# Nanobody mutants against ribosomal protein S3AE

The nanobody covers a largely helical surface of ribosomal protein S3AE from Pseudomonadota, where arginines and glutamates lie among hydrophobic side chains, beside a loop near the N-terminus. All structures and outcomes here are computed, and none comes from an experiment.

Target sequence: MLQALSFPIRKECPPGACTCNRELLLADPQADLRVLRLTREEEKRLIERIERVCSYAELLHVCERIQAQLGLTLKIAPGSNEVRTVRGLIIELEDRPGLCRKIRQSVPAAVRRCMDRHPEIVYAILDQHDLFRTG

Starting nanobody: QVQLVESGGALVQPGGSLRLSCAASGFTISDDGMSWYRQAPGKEREWVAAINLFLDFTSYEDSVKGRFTISRDDARNTVYLQMNSLKPEDTAVYYCARHLGLDLTSLDYWGQGTQVTVSS

This is the structural model for those sequences.
């Protein structure tokens, strides 16, 4: 499975406490290996890319690129409470084998920091969901 | 429709340089990962270099590190491969490819290729 891939993947976990279970993916010939594209340097680049987001359209683009390049869903949606701020949003990166806990936590945190700098993104998300709500 | 057109291949002497171009249409390269592959006669296609345009990160196969440089020109929607210190073993047809990890990265996302010949 490691040979003949259309893209390079990381072959080792970064040093220090990675518990991503990447070996489960490497042992499964049917596994989607895109999540293994994230080396430590690429994790840093991803966080930096998210930090530069300044609009709702750009945030949606980032979500789509994460899905396309890594096969991961970054969920951003209003929570069940009535808080209409960034604190009321569900922001979660899909948990799956091959994804380190650090990046699973860091990506949503970077999104929240982006929204702190650009509150109009939060308003856009809430307004989008209000347009589709019944009653 | 997605199209990738490679160009710039030529016959060069060992130690020479070439710059290959991969012009893209039907999508914007600033959103994607792009790769160069090569295929020598009688061999399987092998990965050479990649650029993650979303993350602005590059990577190279070990045998070309320090000699080849992948780059981009977003205004022309084009990816380049600068090849320096060319060796006879670099002789191959070079293909560029879109790096999505879906069926869209299949055979239809790389073109006819461009021939590079390094002869002593």
């Amino acid at each position: 499975m490691l040979q003949a891939l259309s893209f390079p993947i990381r072959k080792e976990c970064p040093p220090g406490a990675c518990t991503c279970n990447r070996e489960l993916l490497l042992a499964d010939p049917q596994a989607d290996l895109r999540v293994l594209r994230l080396t430590r340097e690429e994790e840093k680049r991803l966080i930096e890319r998210i930090e530069r987001v300044c609009s709702y359209a750009e945030l949606l683009h980032v979500c789509e690129r994460i899905q396309a390049q890594l096969g991961l869903t970054l969920k951003i949606a209003p929570g069940s409470n009535e808080v209409r701020t960034v604190r009321g949003l569900i922001i979660e990166l899909e948990d799956r084998p091959g994804l380190c806990r650090k990046i699973r936590q860091s990506v949503p945190a970077a999104v929240r920091r982006c929204m702190d700098r650009h509150p109009e993104i939060v308003y856009a998300i809430l307004d989008q969901h209000d347009l589709f709500r019944t009653g | 429709q997605v199209q990738l057109v490679e160009s710039g291949g030529a016959l060069v002497q060992p130690g020479g340089s070439l710059r290959l171009s991969c012009a893209a249409s039907g999508f914007t390269i600033s959103d994607d990962g792009m790769s160069w592959y090569r295929q020598a006669p009688g061999k399987e296609r092998e990965w050479v270099a990649a650029i993650n345009l979303f993350l602005d990160f590059t990577s190279y196969e070990d045998s070309v590190k320090g000699r080849f440089t992948i780059s981009r020109d977003d205004a022309r929607n084009t990816v380049y491969l600068q090849m320096n210190s060319l060796k006879p073993e670099d002789t191959a047809v070079y293909y560029c490819a879109r790096h999505l990890g879906l069926d869209l990265t299949s055979l239809d996302y790389w073109g006819q290729g461009t021939q590079v010949t390094v002869s002593s």

Numbering runs sequentially along each chain, and residues belong to the binder unless marked as the target's.

## Asp32Pro

Q: Asp32 in CDR1 forms a salt bridge with target Arg65. What does proline do here?

A: The mutant is predicted to bind worse than the starting baseline and has no reliable pose. Losing the charge and constraining the backbone may both hurt.

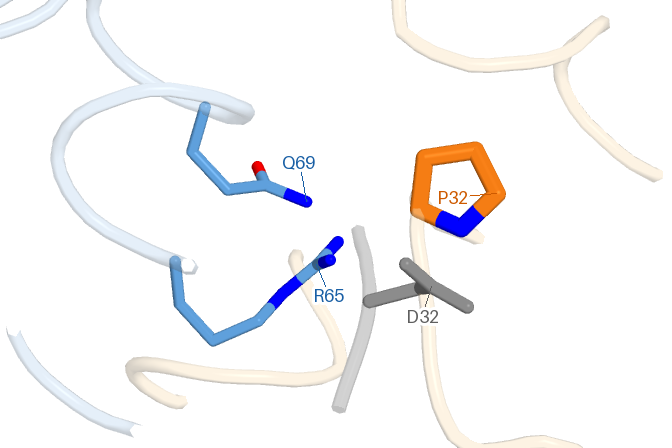
Asp32Pro near target Arg65 and Gln69, with the old side chain gray, the new one orange and target residues blue. Only one of the repeated predictions is pictured each time, with dashes for its possible hydrogen bonds; the discussion ignores those that don't recur across predictions.

## His99Asp + Leu102Lys

Q: In CDR3, His99 rests against target Phe7 and Leu102 grazes target Arg34. How do two charged replacements fare?

A: The pair is predicted to improve binding and becomes the baseline. The pose shifts: Asp99 forms a salt bridge with target Arg37, the Gly101 and Lys102 backbones hydrogen-bond to target Arg34, and Leu104 meets target Phe7 and Leu33. Either mutation could be responsible.

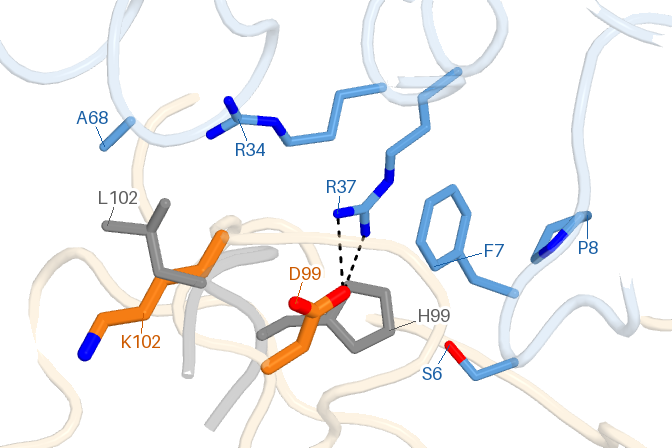
His99Asp + Leu102Lys with target Phe7, Arg34 and Arg37.

## Asn52Arg + Lys102Glu

Q: Asn52 in CDR2 hydrogen-bonds to target Gln69, and the Lys102 backbone to target Arg34. What if both change charge?

A: The predicted effect is negative, with the pose uncertain. Arginine may be too long to replace asparagine, though the charge reversal could also matter.

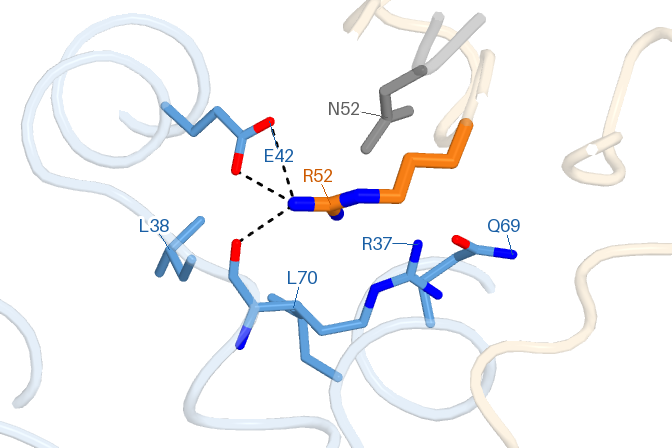
Asn52Arg near target Arg37, Glu42 and Gln69.

## Phe57Arg + Asp99Ile

Q: Phe57 in CDR2 lies against target Glu41, Glu42 and Arg45, while Asp99 pairs with target Arg37. What follows from adding one charge and removing another?

A: This mutant is predicted to bind more weakly. In a shifted pose, Arg57 pairs with target Glu42 but approaches target Arg45, and Ile99 makes no lasting contact. Repulsion and the lost salt bridge may outweigh the new one.

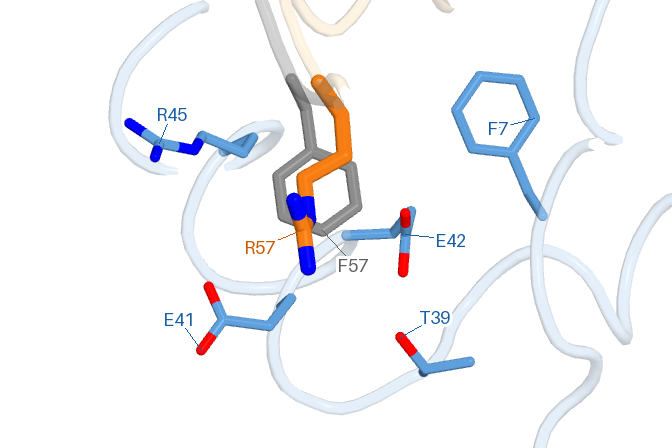
Phe57Arg beside target Glu41, Glu42 and Arg45.

## Asn52Gly + Leu104Gly

Q: Asn52 bonds to target Gln69. Leu104 in CDR3 touches target Phe7 and Leu33, and its backbone bonds to target Ser6. What happens without these side chains?

A: Binding is predicted to be far worse, and no dependable pose emerges. Two glycines probably sacrifice contacts and loosen the loops.

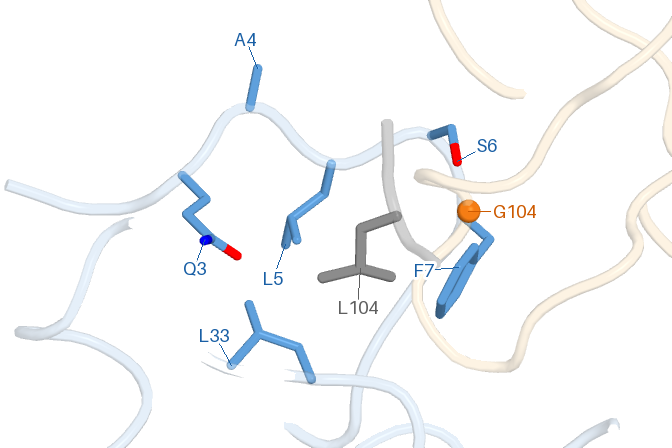
Leu104Gly overlaid on the baseline pose, near target Ser6, Phe7 and Leu33.

## Lys102Thr + Leu104Arg

Q: The Lys102 backbone bonds to target Arg34, and Leu104 contacts target Ser6, Phe7 and Leu33. Does moving the positive charge matter?

A: The pair is predicted to be neutral, so the baseline stays. Thr102 only brushes target Arg34, while Arg104 hydrogen-bonds to target Ser6 and Asp28 and lies against target Pro29 and Leu33. Gains may offset losses.

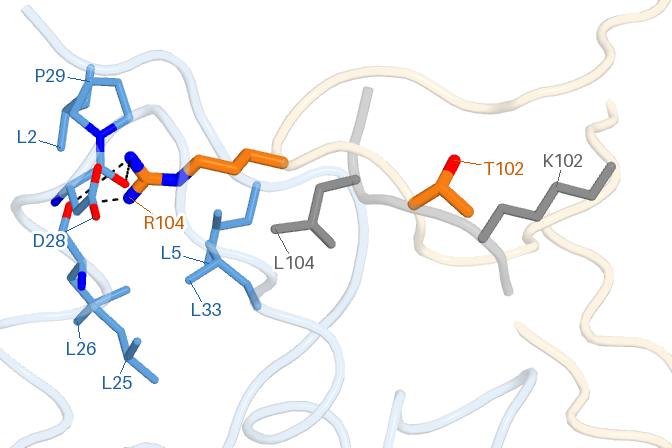
Lys102Thr + Leu104Arg with target Asp28, Pro29 and Leu33.

## Phe54Trp + Phe57Arg

Q: Phe54 in CDR2 sits among target Leu46, Arg49, Val62, Arg65 and Gln69, and Phe57 covers target Glu41, Glu42 and Arg45. How do tryptophan and arginine compare?

A: They are predicted to impair binding severely, leaving no trustworthy pose. Tryptophan may overfill its site, and Arg57 may again meet like charge.

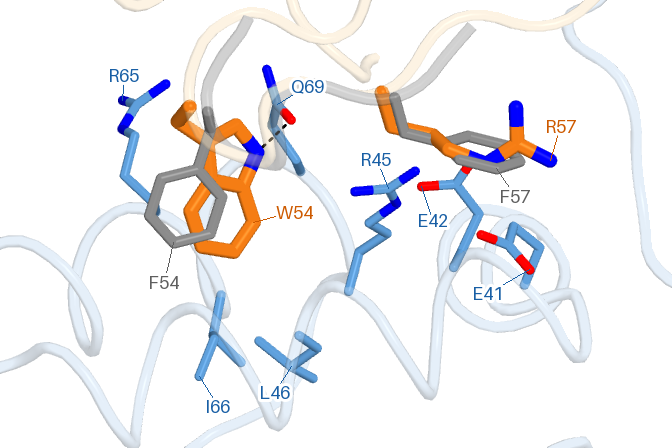
Phe54Trp + Phe57Arg with target Glu42, Arg45, Leu46 and Arg65.

## Asn52Ser + Leu104Val

Q: Asn52 reaches target Gln69, and Leu104 reaches target Phe7 and Leu33. What about shorter residues of similar chemistry?

A: The predicted effect is strongly negative, and the pose is unresolved. Side-chain length may matter at one or both positions.

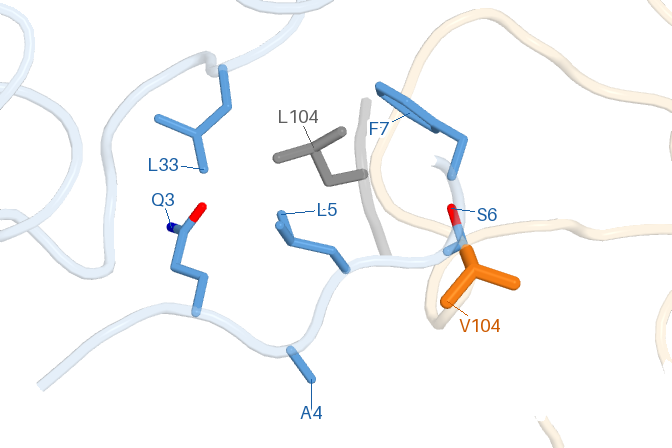
Leu104Val overlaid on the baseline pose, near target Phe7 and Leu33.

## Gly33Tyr

Q: Gly33 in CDR1 scarcely contacts target Gln69. What does a large ring do here?

A: The mutant is predicted to bind more tightly and becomes the baseline. Tyr33 lies against target Arg37, probably filling empty space with an aromatic face well suited to arginine.

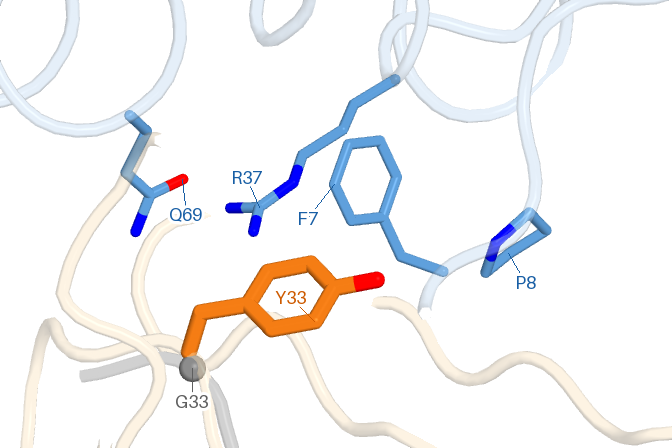
Gly33Tyr with target Phe7, Arg37 and Gln69.

## Phe57Val + Asp99His

Q: Phe57 covers target Glu41, Glu42 and Arg45, and Asp99 pairs with target Arg37. What if the first shrinks and the second reverts?

A: The combination is predicted to be beneficial and is carried forward. Val57 keeps all three neighbors, and His99 contacts target Phe7 and Arg37. In the framework, Trp47 gains target Phe7, while Tyr37 loses its bond to target Ser6. With Tyr33 present, packing may be worth more than the salt bridge, though neither mutation is tested alone.

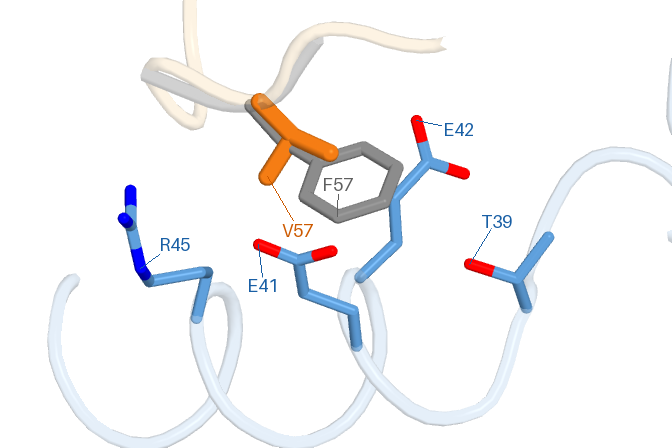
Phe57Val against target Glu41, Glu42 and Arg45.

## Phe54His + Leu55Gly

Q: Phe54 contacts target Arg49, Val62, Arg65 and Gln69, while Leu55 contacts target Glu42, Arg45, Leu46 and Arg49. How does a less hydrophobic CDR2 fare?

A: It is predicted to bind far worse and cannot be placed reliably. The likely cause is lost nonpolar packing against the target's helices.

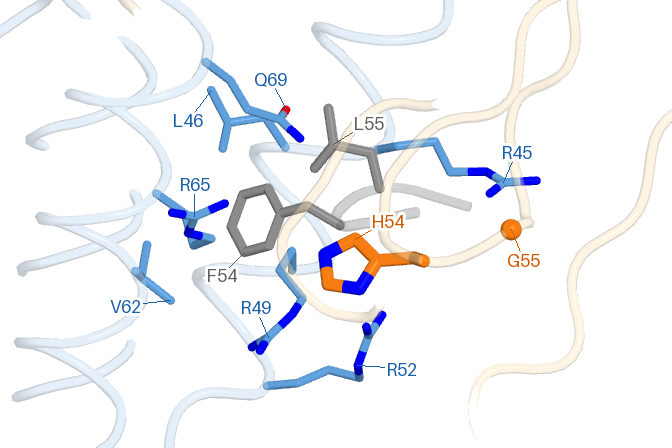
Phe54His + Leu55Gly overlaid on the baseline pose, near target Leu46, Arg49 and Val62.

## Gly101Glu + Lys102Phe

Q: Gly101 skims target Arg34 and Arg37, and Lys102 now touches target Asp32. What do an acid and a ring bring?

A: The pair is predicted to be deleterious. Phe102 rests on target Arg34, but Glu101 sits near target Glu64, suggesting repulsion.

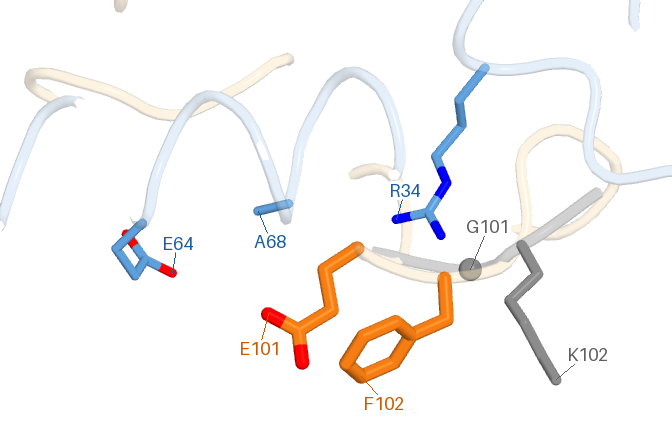
Gly101Glu + Lys102Phe near target Arg34 and Glu64, with the baseline overlaid on the new pose.

## Asp32Gly + Val57Ile

Q: Binder Asp32 pairs with target Arg65, and Val57 touches target Glu41, Glu42 and Arg45. What if one shrinks and the other grows?

A: Weaker binding is predicted. Ile57 keeps the same neighbors, but the salt bridge disappears, as does a hydrogen bond from Asn52 to target Glu42. These polar losses plausibly explain the result.

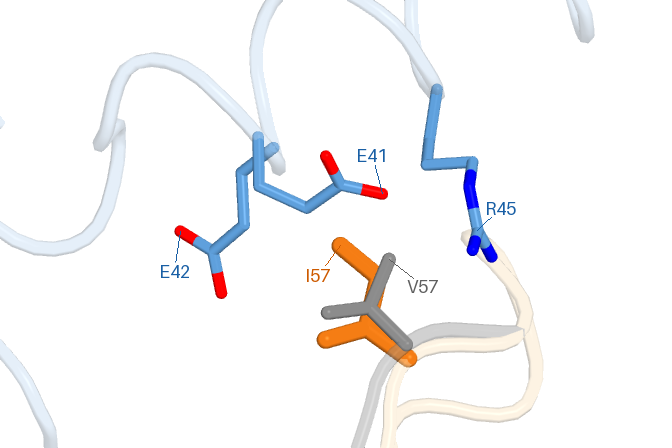
Val57Ile beside target Glu41, Glu42 and Arg45.

## Asp103Gly

Q: Asp103 in CDR3 has no stable partner on the target. Does glycine change anything?

A: The mutation is predicted to be neutral and is not kept. Gly103 merely grazes target Ala31, so this side chain probably contributes little.

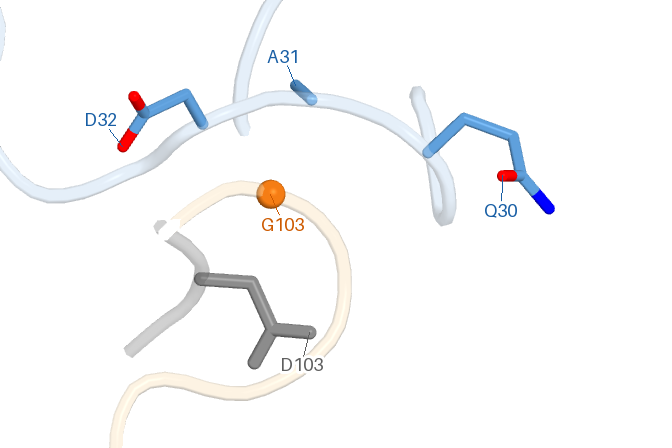
Asp103Gly near target Ala31, with the baseline overlaid on the new pose.

## Leu55Phe + Leu104Ile

Q: Leu55 sits among target Glu42, Arg45, Leu46 and Arg49, and Leu104 now touches target Leu33 and Arg37. How do other hydrophobic residues do?

A: The mutant is predicted to bind much more weakly. Phe55 retains only target Leu46 and a backbone bond to target Arg45, while Ile104 loses steady contact. Shape seems to matter beyond hydrophobicity.

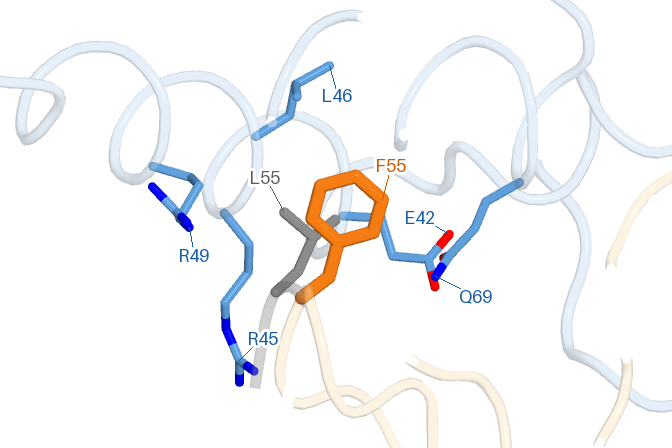
Leu55Phe with target Glu42, Arg45, Leu46 and Arg49.

## Tyr33Ala

Q: Tyr33 now lies against target Phe7 and Arg37. What happens with just a methyl group?

A: The mutation is predicted to impair binding. Ala33 only brushes target Gln69 and, like glycine, appears too short to reach the ring's partners.

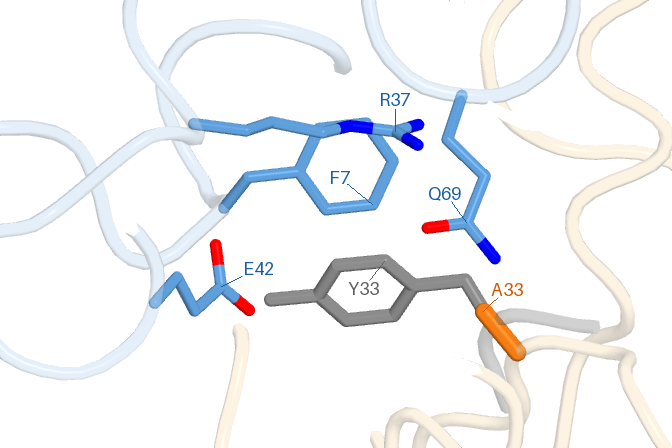
Tyr33Ala with target Phe7, Arg37 and Gln69.

## Leu55Phe

Q: Leu55 contacts target Glu42, Arg45, Leu46 and Arg49. What does phenylalanine do alone?

A: The predicted effect is strongly negative, even with Leu104 intact. Phe55 touches only target Arg45 and Leu46, Trp47 loses target Phe7, and Phe54 loses target Gln69. The ring probably disturbs the wider fit.

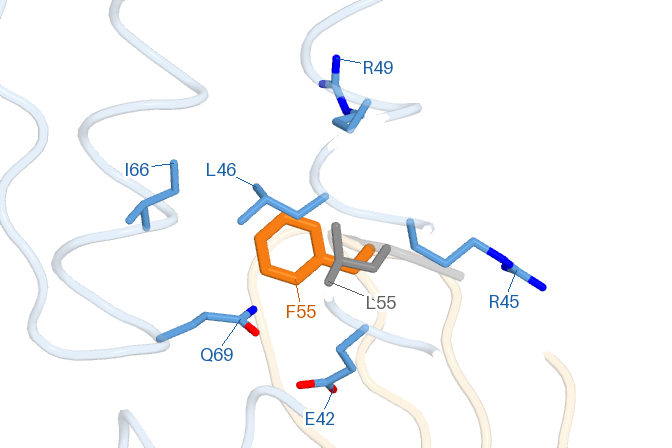
Leu55Phe near target Arg45, Leu46 and Gln69.

## Leu55Tyr + Leu104Ile

Q: Leu55 has target Glu42 among its neighbors, and Leu104 touches target Leu33 and Arg37. How does a hydroxyl-bearing ring fare alongside isoleucine?

A: This mutant is predicted to bind far worse. Tyr55 keeps leucine's neighbors and hydrogen-bonds to target Glu42, and Ile104 touches target Phe7 and Leu33. However, Trp47, Asn52 and Phe54 each lose contact with a partner, again suggesting that a ring at position 55 unsettles the interface.

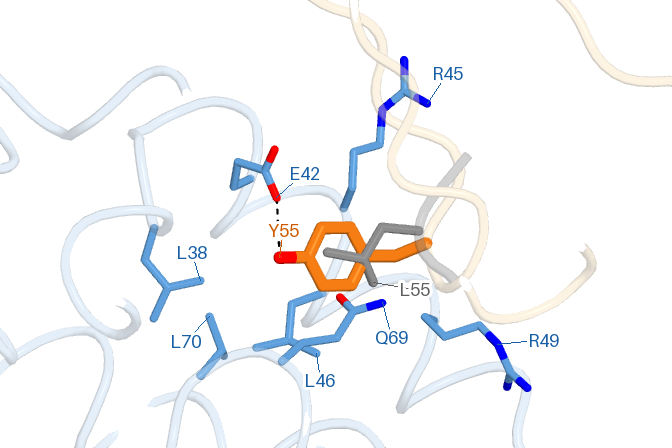
Leu55Tyr with target Glu42, Arg45, Leu46 and Arg49.

## Gly33Tyr + Phe57Val + Leu102Lys

The best design carries these three mutations, with His99 restored. It is predicted to bind far better than the start, and its interface is modelled with moderate confidence.

Final nanobody: QVQLVESGGALVQPGGSLRLSCAASGFTISDDYMSWYRQAPGKEREWVAAINLFLDVTSYEDSVKGRFTISRDDARNTVYLQMNSLKPEDTAVYYCARHLGKDLTSLDYWGQGTQVTVSS

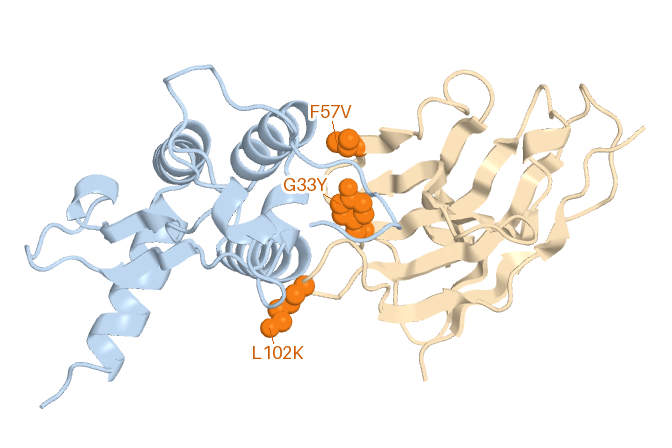
The final complex, with the target pale blue, the binder pale orange and side chains that differ from the start as orange spheres.

## What this target wants

On the target's helices, the predictions favor Phe54 and Leu55 for hydrophobic packing, with compact Val57 alongside. Around target Phe7 and Arg37, they favor an aromatic residue at position 33, accompanied by His99 and Leu104. The preferred polar contacts join binder Asp32 to target Arg65, and Asn52 to target Glu42 and Gln69. Position 103 tolerates glycine, and position 104 accepts arginine when paired with Thr102.

The predictions most clearly disfavor a ring at position 55, a tiny residue at 33 and proline at 32. Paired mutations also argue, less directly, against replacing Asn52 or Phe54, shortening Leu104, or placing arginine at 57 or glutamate at 101 near like charges on the target.